Interviewer: The target is a DUF3347 domain-containing protein from Sphingobacteriaceae, possibly just one domain of it: MKKVIFTLAIAAIVLSACNQTEKKDGVANATTEDVKTSKEEVIKSPVMAGYISIKDALAKDDSKAAANAALTLAKSIKGFDESSLTTEQKTAFLNIKLDALEHAEHIGDNTDKIEHQRDHFKMLSEDIYIMAKNVDASQTFYKITCPMYKNGAFWLSTTQDIKNPFYGNKMSTCGSVEETIN

The starting binder is a 123-residue nanobody, numbered sequentially along its chain: QVQLQESGGGLVQPGGSLRLSCAASGDTSNVRLVGWYRQAPGHQRELVAVKSIYTSKYYTESVKGRFTISRDNARKMVYLQMNSLKPEDTAVYYCNAISRSSTAYYLSEYNYWGQGTQVTVSS

Folding the sequences together gives this model.
């Protein structure tokens, strides 16, 4: 059991140091609705994890969560491990990194202005796409494109689900998977 | 495509000043970041200064307070004003632009470089 259930509790010290194992419920149930916790891949890159957090917040129309995630993303961009890049790649990468950092900082500074955040998120997604294609990643990402936002925009996701971060609830399903990035 | 051409390099005494210019041509409508890099003999190319199309500027520590990057969008020019020059500033200086392309896939397709201009600060 993933500890899952009784895991429950719990919470409290029942275990542990960085731990919670898991438990859950002596109720041994695994439902298809638990797909989010048992079937989602762990995002290995701190930069991508921060980016996905912004995406998810914007998809829910949550500008405060987007701003908080963007501050975390900015820190991850600054600490990105460039050890696998050649000297020429490091030089070209620095330019993309600085552009991405500016967009993340604008998203973080504008907690109450979701339309401004989405404008920067469009440019950030372009930078993250280039970074993802030029760094060895052991993880699959999907490039999802919506033609309706500002003459076309895309975002990256770890799943093929369409939850549009540019429109949120207004047009949540605007998108199609254009590319799989391995 | 963006083409970049530097000018304004030359020989100068320590403490002197130079102004580098970079003329941009081609499709500059999607340029988002402009900058200057330099490479001294036997060294790797290093960042000197960058400026976004927004408000952000960055300078490497060794040039802060002495160098100023600026941009004239109407004339499609990028400038580097270099004051209080030191022998350590001797290098080939390269203009750089980062520009969005809908077909770009590799870092080299996103970044554009000039051919360089020599700056020599005599000891």
């Amino acid at each position: 059991m993933k500890k899952v259930i009784f895991t429950l509790a719990i919470a409290a010290i029942v275990l542990s140091a960085c731990n919670q194992t898991e438990k859950k419920d002596g109720v041994a149930n695994a439902t298809t609705e638990d797909v989010k916790t048992s079937k989602e891949e762990v995002i290995k890159s701190p930069v991508m994890a921060g980016y996905i957090s912004i995406k998810d917040a914007l998809a829910k129309d949550d500008s405060k969560a987007a701003a908080n995630a963007a501050l975390t993303l900015a820190k991850s961009i600054k600490g990105f491990d460039e050890s696998s890049l050649t000297t020429e790649q490091k030089t070209a990468f620095l330019n993309i990194k600085l552009d991405a950092l500016e967009h993340a900082e604008h998203i973080g500074d504008n907690t109450d202005k979701i339309e401004h955040q989405r404008d920067h998120f469009k440019m950030l997604s372009e930078d993250i796409y280039i970074m993802a294609k030029n760094v060895d990643a052991s993880q699959t990402f999907y490039k999802i494109t919506c033609p309706m936002y500002k003459n076309g925009a895309f975002w990256l996701s770890t799943t093929q689900d369409i939850k549009n971060p540019f429109y949120g609830n207004k047009m949540s399903t605007c998108g199609s998977v254009e590319e799989t990035i391995n | 495509q963006v083409q970049l051409q530097e000018s304004g390099g030359g020989l100068v005494q320590p403490g002197g000043s130079l102004r580098l210019s970079c003329a941009a041509s081609g499709d500059t409508s999607n340029v988002r970041l402009v900058g200057w890099y330099r490479q001294a003999p036997g060294h790797q190319r290093e960042l000197v200064a960058v400026k976004s199309i927004y408000t952000s500027k960055y300078y490497t520590e060794s040039v802060k307070g002495r160098f100023t990057i600026s941009r004239d969008n109407a004339r499609k020019m990028v400038y580097l004003q270099m004051n209080s020059l030191k022998p350590e500033d001797t290098a080939v200086y390269y203009c750089n632009a980062i520009s969005r392309s809908s077909t770009a896939y590799y870092l080299s397709e996103y970044n554009y470089w000039g051919q360089g201009t020599q700056v020599t600060v005599s000891s």

How does it sit?

Designer: It lies against a helical surface. Binder R32 in CDR1 forms salt bridges with target D99, E126 and D127, while CDR2 meets target L98 and E102. Binder L33 and I98 rest against target N95, which hydrogen-bonds with binder Y37, N96 and N111. CDR3 also reaches target I130, K133 and N134. All structures and outcomes here are computed predictions, untested by experiment.

Interviewer: Each mutant is compared with the template, the best design so far. What does S56T in CDR2 do?

Designer: It ranks about level, so the template stays. The serine only grazes target E102. Threonine adds a methyl group, but the mutant has no reliable pose from which to read contacts.

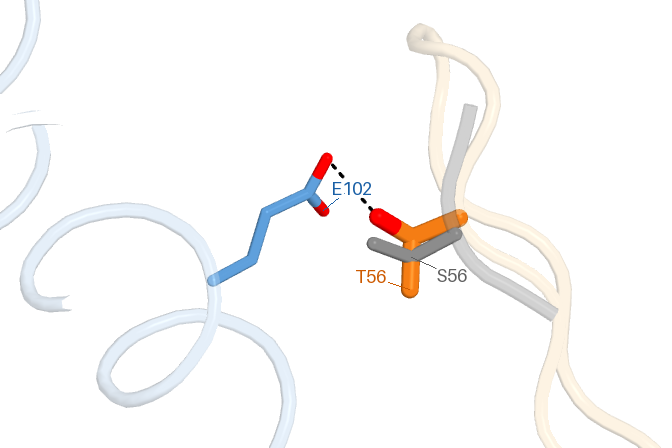
S56T near target E102, with the old side chain gray, the new one orange and the target blue. In every panel, a dashed line is a polar contact in that particular model; the discussion ignores those that don't recur across predictions.

Interviewer: What about S101T+Y105V in CDR3?

Designer: That pair comes out ahead in the prediction and becomes the template. Neither residue at binder position 101 holds a steady target contact. At 105, valine lies against target Y129, whereas tyrosine lies against target K133, and both make a backbone hydrogen bond to target N134. A compact hydrophobic group may fit better here, though neither change is tested alone.

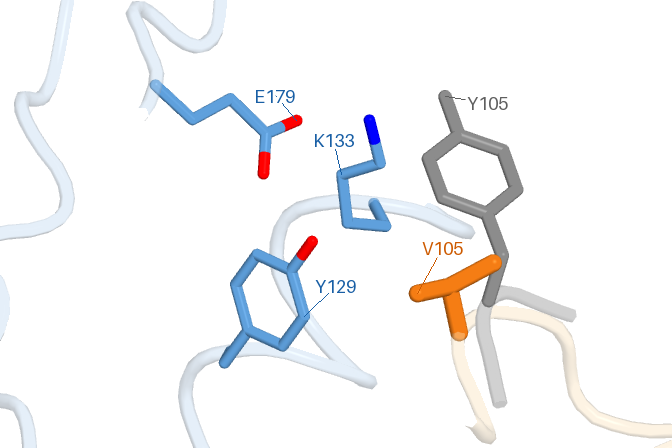
Y105V with target Y129, K133 and E179.

Interviewer: How does L33R+S52A+I98S+N111S fare?

Designer: Predicted binding is far weaker, and the mutant is dropped. In the template, binder L33, I98 and N111 converge on target N95, and binder S52 touches target E102. The mutant cannot be placed with confidence. Replacing two hydrophobic side chains and shortening a hydrogen-bonding one plausibly dismantles the cluster around target N95.

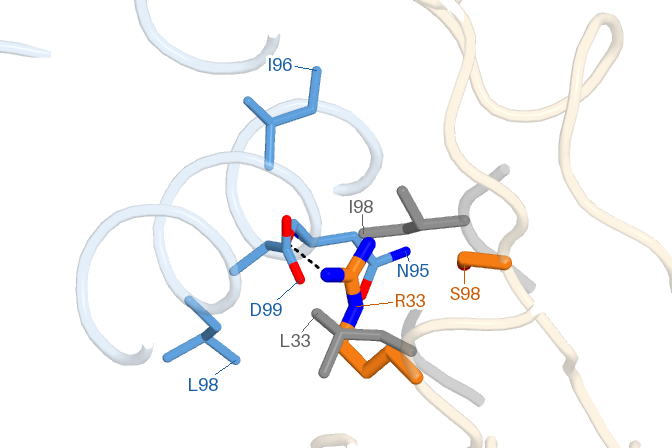
L33R+I98S with target N95, I96, L98 and D99.

Interviewer: And R32H+L33T+R100K+Y106E, across CDR1 and CDR3?

Designer: It ranks far lower, so the template holds. No dependable pose emerges. Histidine, shorter and mostly neutral, probably cannot replace the salt bridges of binder R32. The other changes alter binder L33 against target N95, L98 and D99, binder R100 against target E126, and binder Y106 at the edge of target N134, so the blame cannot be assigned.

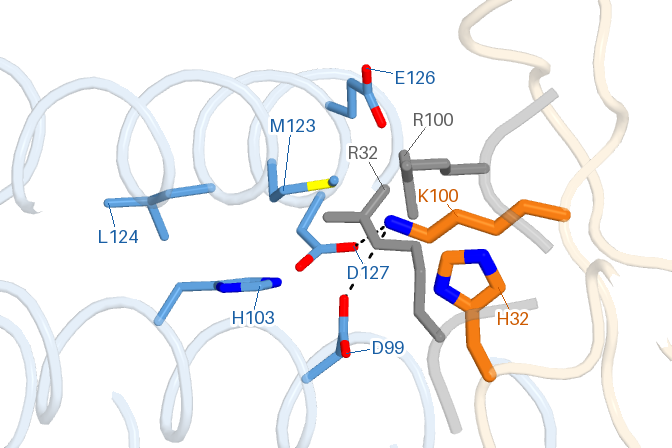
R32H+R100K with target D99, M123, E126 and D127.

Interviewer: What happens with I53Q+T55K+S56Y+Y106T?

Designer: It is predicted to boost binding greatly, and it becomes the template. The pose shifts, and the backbone of binder residues 53 to 55 in CDR2 now hydrogen-bonds to target E102. Binder K55 forms a salt bridge with target E105, where threonine only skims target E102. Binder Y56 trades serine's hydrogen bond to target E102 for one to E105, and spreads over target L98, L101 and E102.

Binder T106 has no steady contact, and framework Y37 loses its hold on target T91 and N95. A positive charge and a broad ring seem to suit this acidic, partly hydrophobic helix, but the four changes share the result.

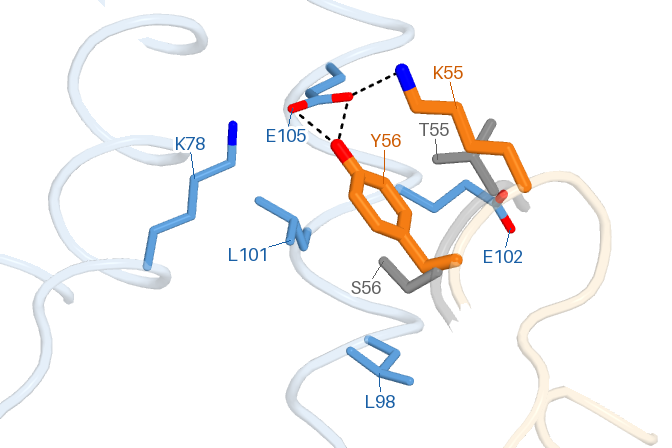
T55K+S56Y with target L98, L101, E102 and E105, the old binder laid onto the new pose.

Interviewer: How about L33A+R100G?

Designer: This mutant comes out behind in the prediction and is set aside. Alanine hardly reaches target N95 and D99, which leucine covers. Glycine gives up arginine's salt bridge to target D127, its hydrogen bond to the target N95 backbone and its contact with target I130. The binder shifts and finds other contacts, which apparently do not make up for the trimmed side chains.

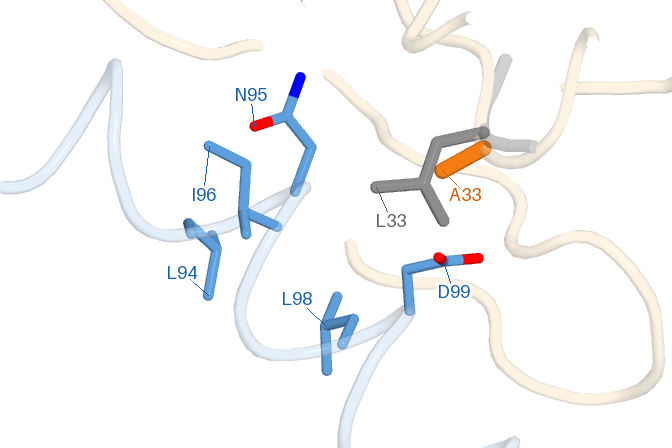
L33A with target N95, L98 and D99.

Interviewer: What does Q53G do?

Designer: Predicted binding is essentially unchanged, and the template keeps Q53. Its hydrogen bond to target E102 comes from the backbone, which glycine also supplies, so the side chain seems dispensable.

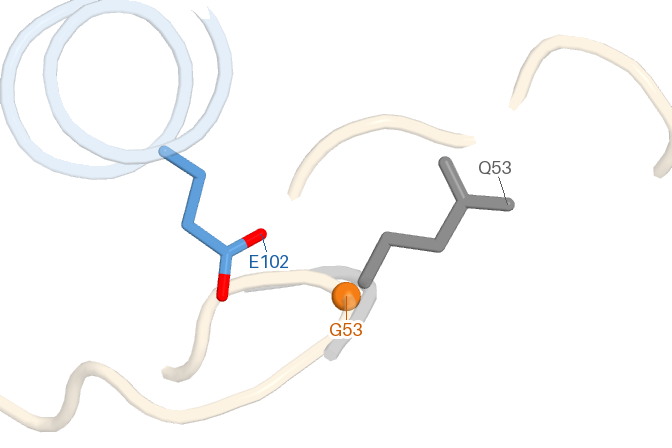
Q53G beside target E102.

Interviewer: And Y56E?

Designer: That is predicted to diminish binding, so Y56 stays. Glutamate still touches target L101 and E102, but loses the contact with target L98 and the hydrogen bond to target E105. It also puts a negative charge beside both target glutamates. Repulsion and lost packing probably both contribute.

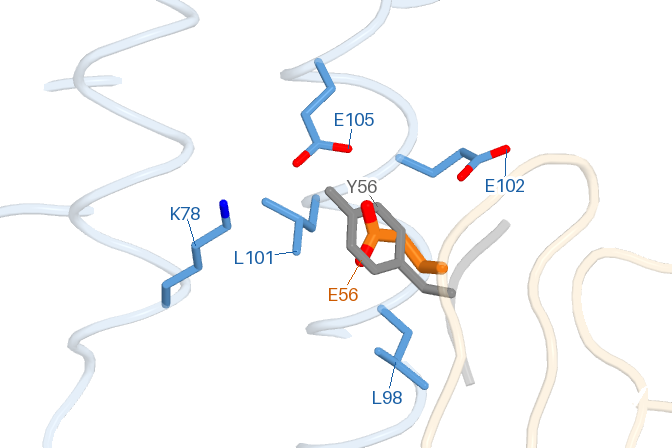
Y56E with target L98, L101, E102 and E105.

Interviewer: How does I98Y in CDR3 compare?

Designer: It ranks lower and is not kept. Tyrosine retains isoleucine's contact with target N95 and adds target D99, but binder R100 loses its bonds to target N95 and D127. The ring may crowd that neighbour out of position.

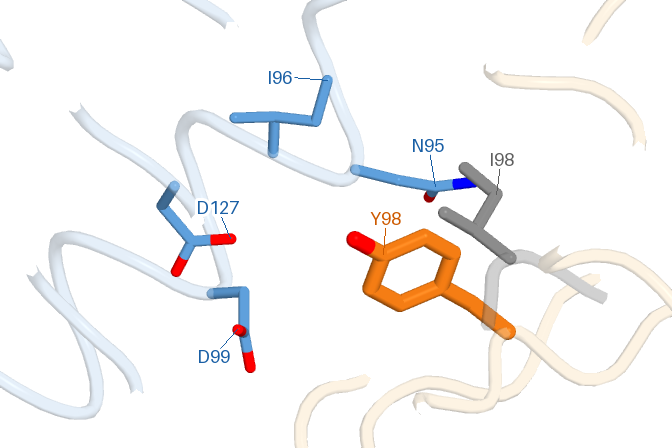
I98Y with target N95, I96, D99 and D127.

Interviewer: What comes of V50P+Y110R?

Designer: The prediction is roughly a tie, leaving the template as it is. Proline in CDR2 keeps valine's contact with target L98 and adds target L94, while arginine in CDR3 loses tyrosine's contact with target I130. The pose shifts, and the gains and losses may cancel.

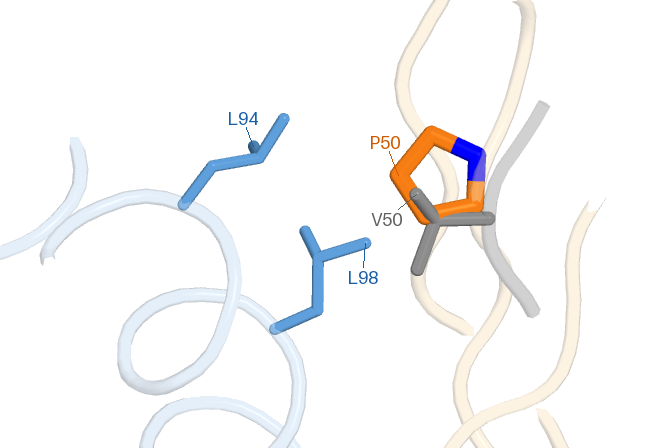
V50P with target L94 and L98.

Interviewer: What about Y54F in CDR2?

Designer: It ranks about the same, and Y54 remains. Both rings lean on target E102, with the same backbone hydrogen bond, suggesting that the hydroxyl adds little.

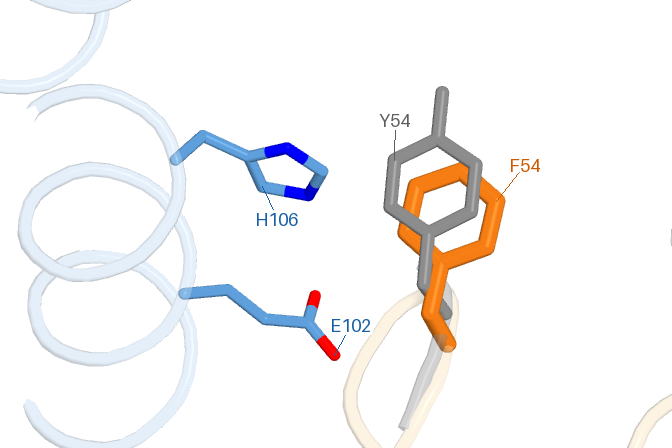
Y54F with target E102 and H106.

Interviewer: And I98L+N111S?

Designer: Predicted binding is weaker, so neither change carries forward. Leucine, like isoleucine, touches target N95, but serine loses asparagine's hydrogen bond to it, and the pose moves. Serine's shorter reach is a plausible cause, although leucine's different branching could matter too.

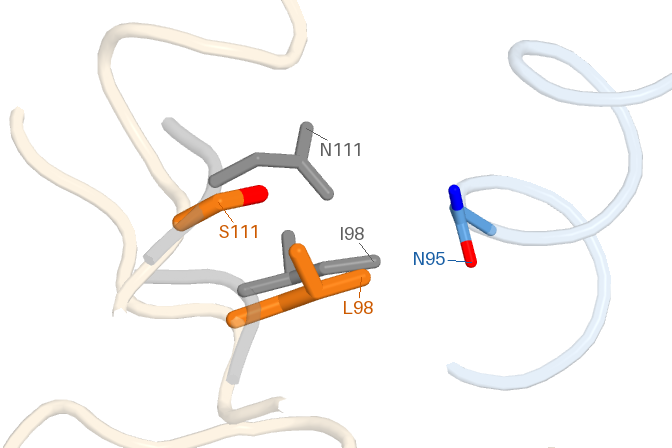
I98L+N111S around target N95.

Interviewer: How does L33V fare?

Designer: It comes out about even in the prediction, and the template keeps L33. Valine holds on to target N95 but gives up leucine's contacts with target L98 and D99. Those may be expendable, or offset by gains such as binder Y58 meeting target L94.

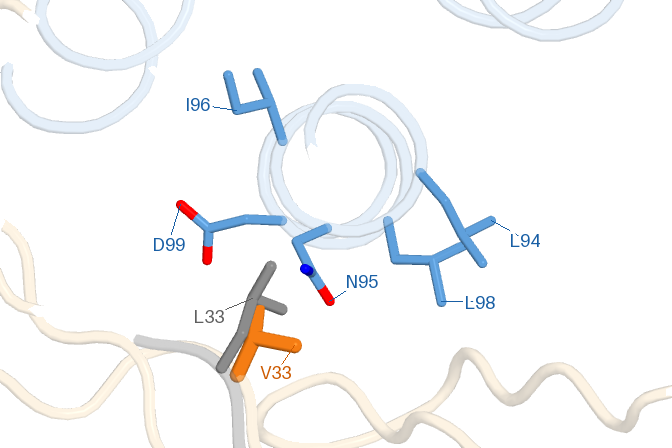
L33V with target L94, N95, L98 and D99.

Interviewer: What does I98V do?

Designer: Predicted binding is stronger, making this the new template. Valine touches target N95 just as isoleucine does, so the local contact does not explain the gain. Further along CDR3, binder R100 gains contact with target E126, binder V105 meets target Y129, and binder S102 makes a backbone hydrogen bond to target K143. The slightly smaller side chain may let the loop settle.

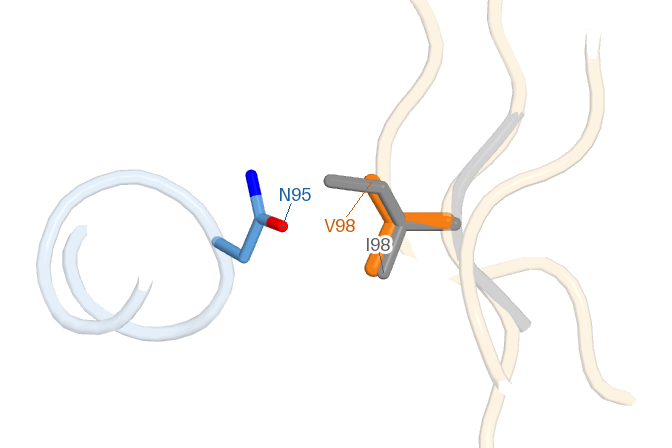
I98V beside target N95, the old binder laid onto the new pose.

Interviewer: And S52V in CDR2?

Designer: It falls behind in the prediction, so S52 stays. Valine touches target L98, D99 and E102 but cannot make serine's side-chain hydrogen bond to E102. The pose shifts, taking binder L33 off target L98 and D99, and binder L47 off target L94. A small polar residue appears to fit better.

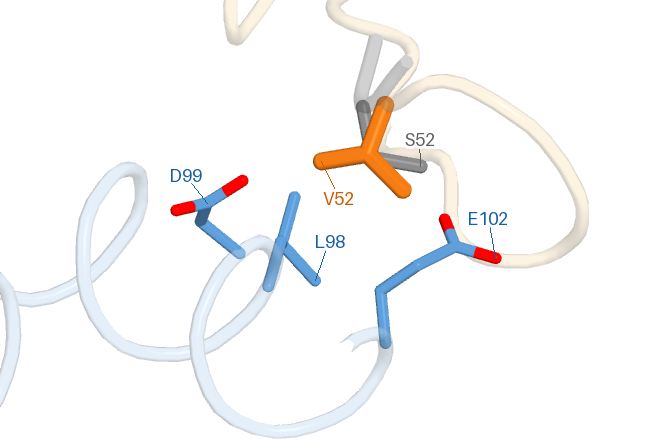
S52V with target L98, D99 and E102.

Interviewer: Which design ranks highest overall?

Designer: The one carrying I53Q+T55K+S56Y+I98V+S101T+Y105V+Y106T. It ranks far higher than the start, with a confidently predicted interface. Its sequence is: QVQLQESGGGLVQPGGSLRLSCAASGDTSNVRLVGWYRQAPGHQRELVAVKSQYKYKYYTESVKGRFTISRDNARKMVYLQMNSLKPEDTAVYYCNAVSRTSTAVTLSEYNYWGQGTQVTVSS

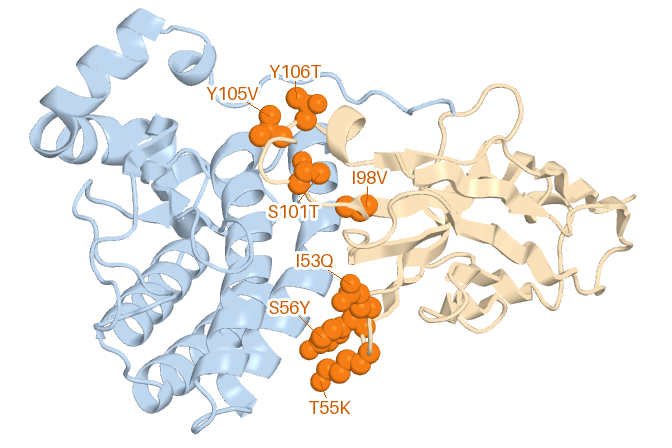
The final complex, with the target pale blue, the binder pale orange and side chains that differ from the start as orange spheres.

Interviewer: So what does this target want from a binder?

Designer: The predictions favor a CDR2 whose backbone hydrogen-bonds to target E102, with a small polar serine at binder position 52 and a tyrosine at 56 lying across the helix. They also favor designs with positive charges facing the acidic patches: binder K55 at target E105, and binder R32 and R100 around target D99, E126 and D127, though none of those three is tested alone.

Around target N95, the favored binder has leucine or valine at 33, a compact valine at 98 and, probably, asparagine at 111 for its hydrogen bond. Binder position 53 tolerates glycine, and 54 tolerates phenylalanine. The predictions argue against a negative charge at binder position 56, a bulky ring at 98, valine at 52, and stripping away several of the side chains that meet target N95 and its acidic neighbours.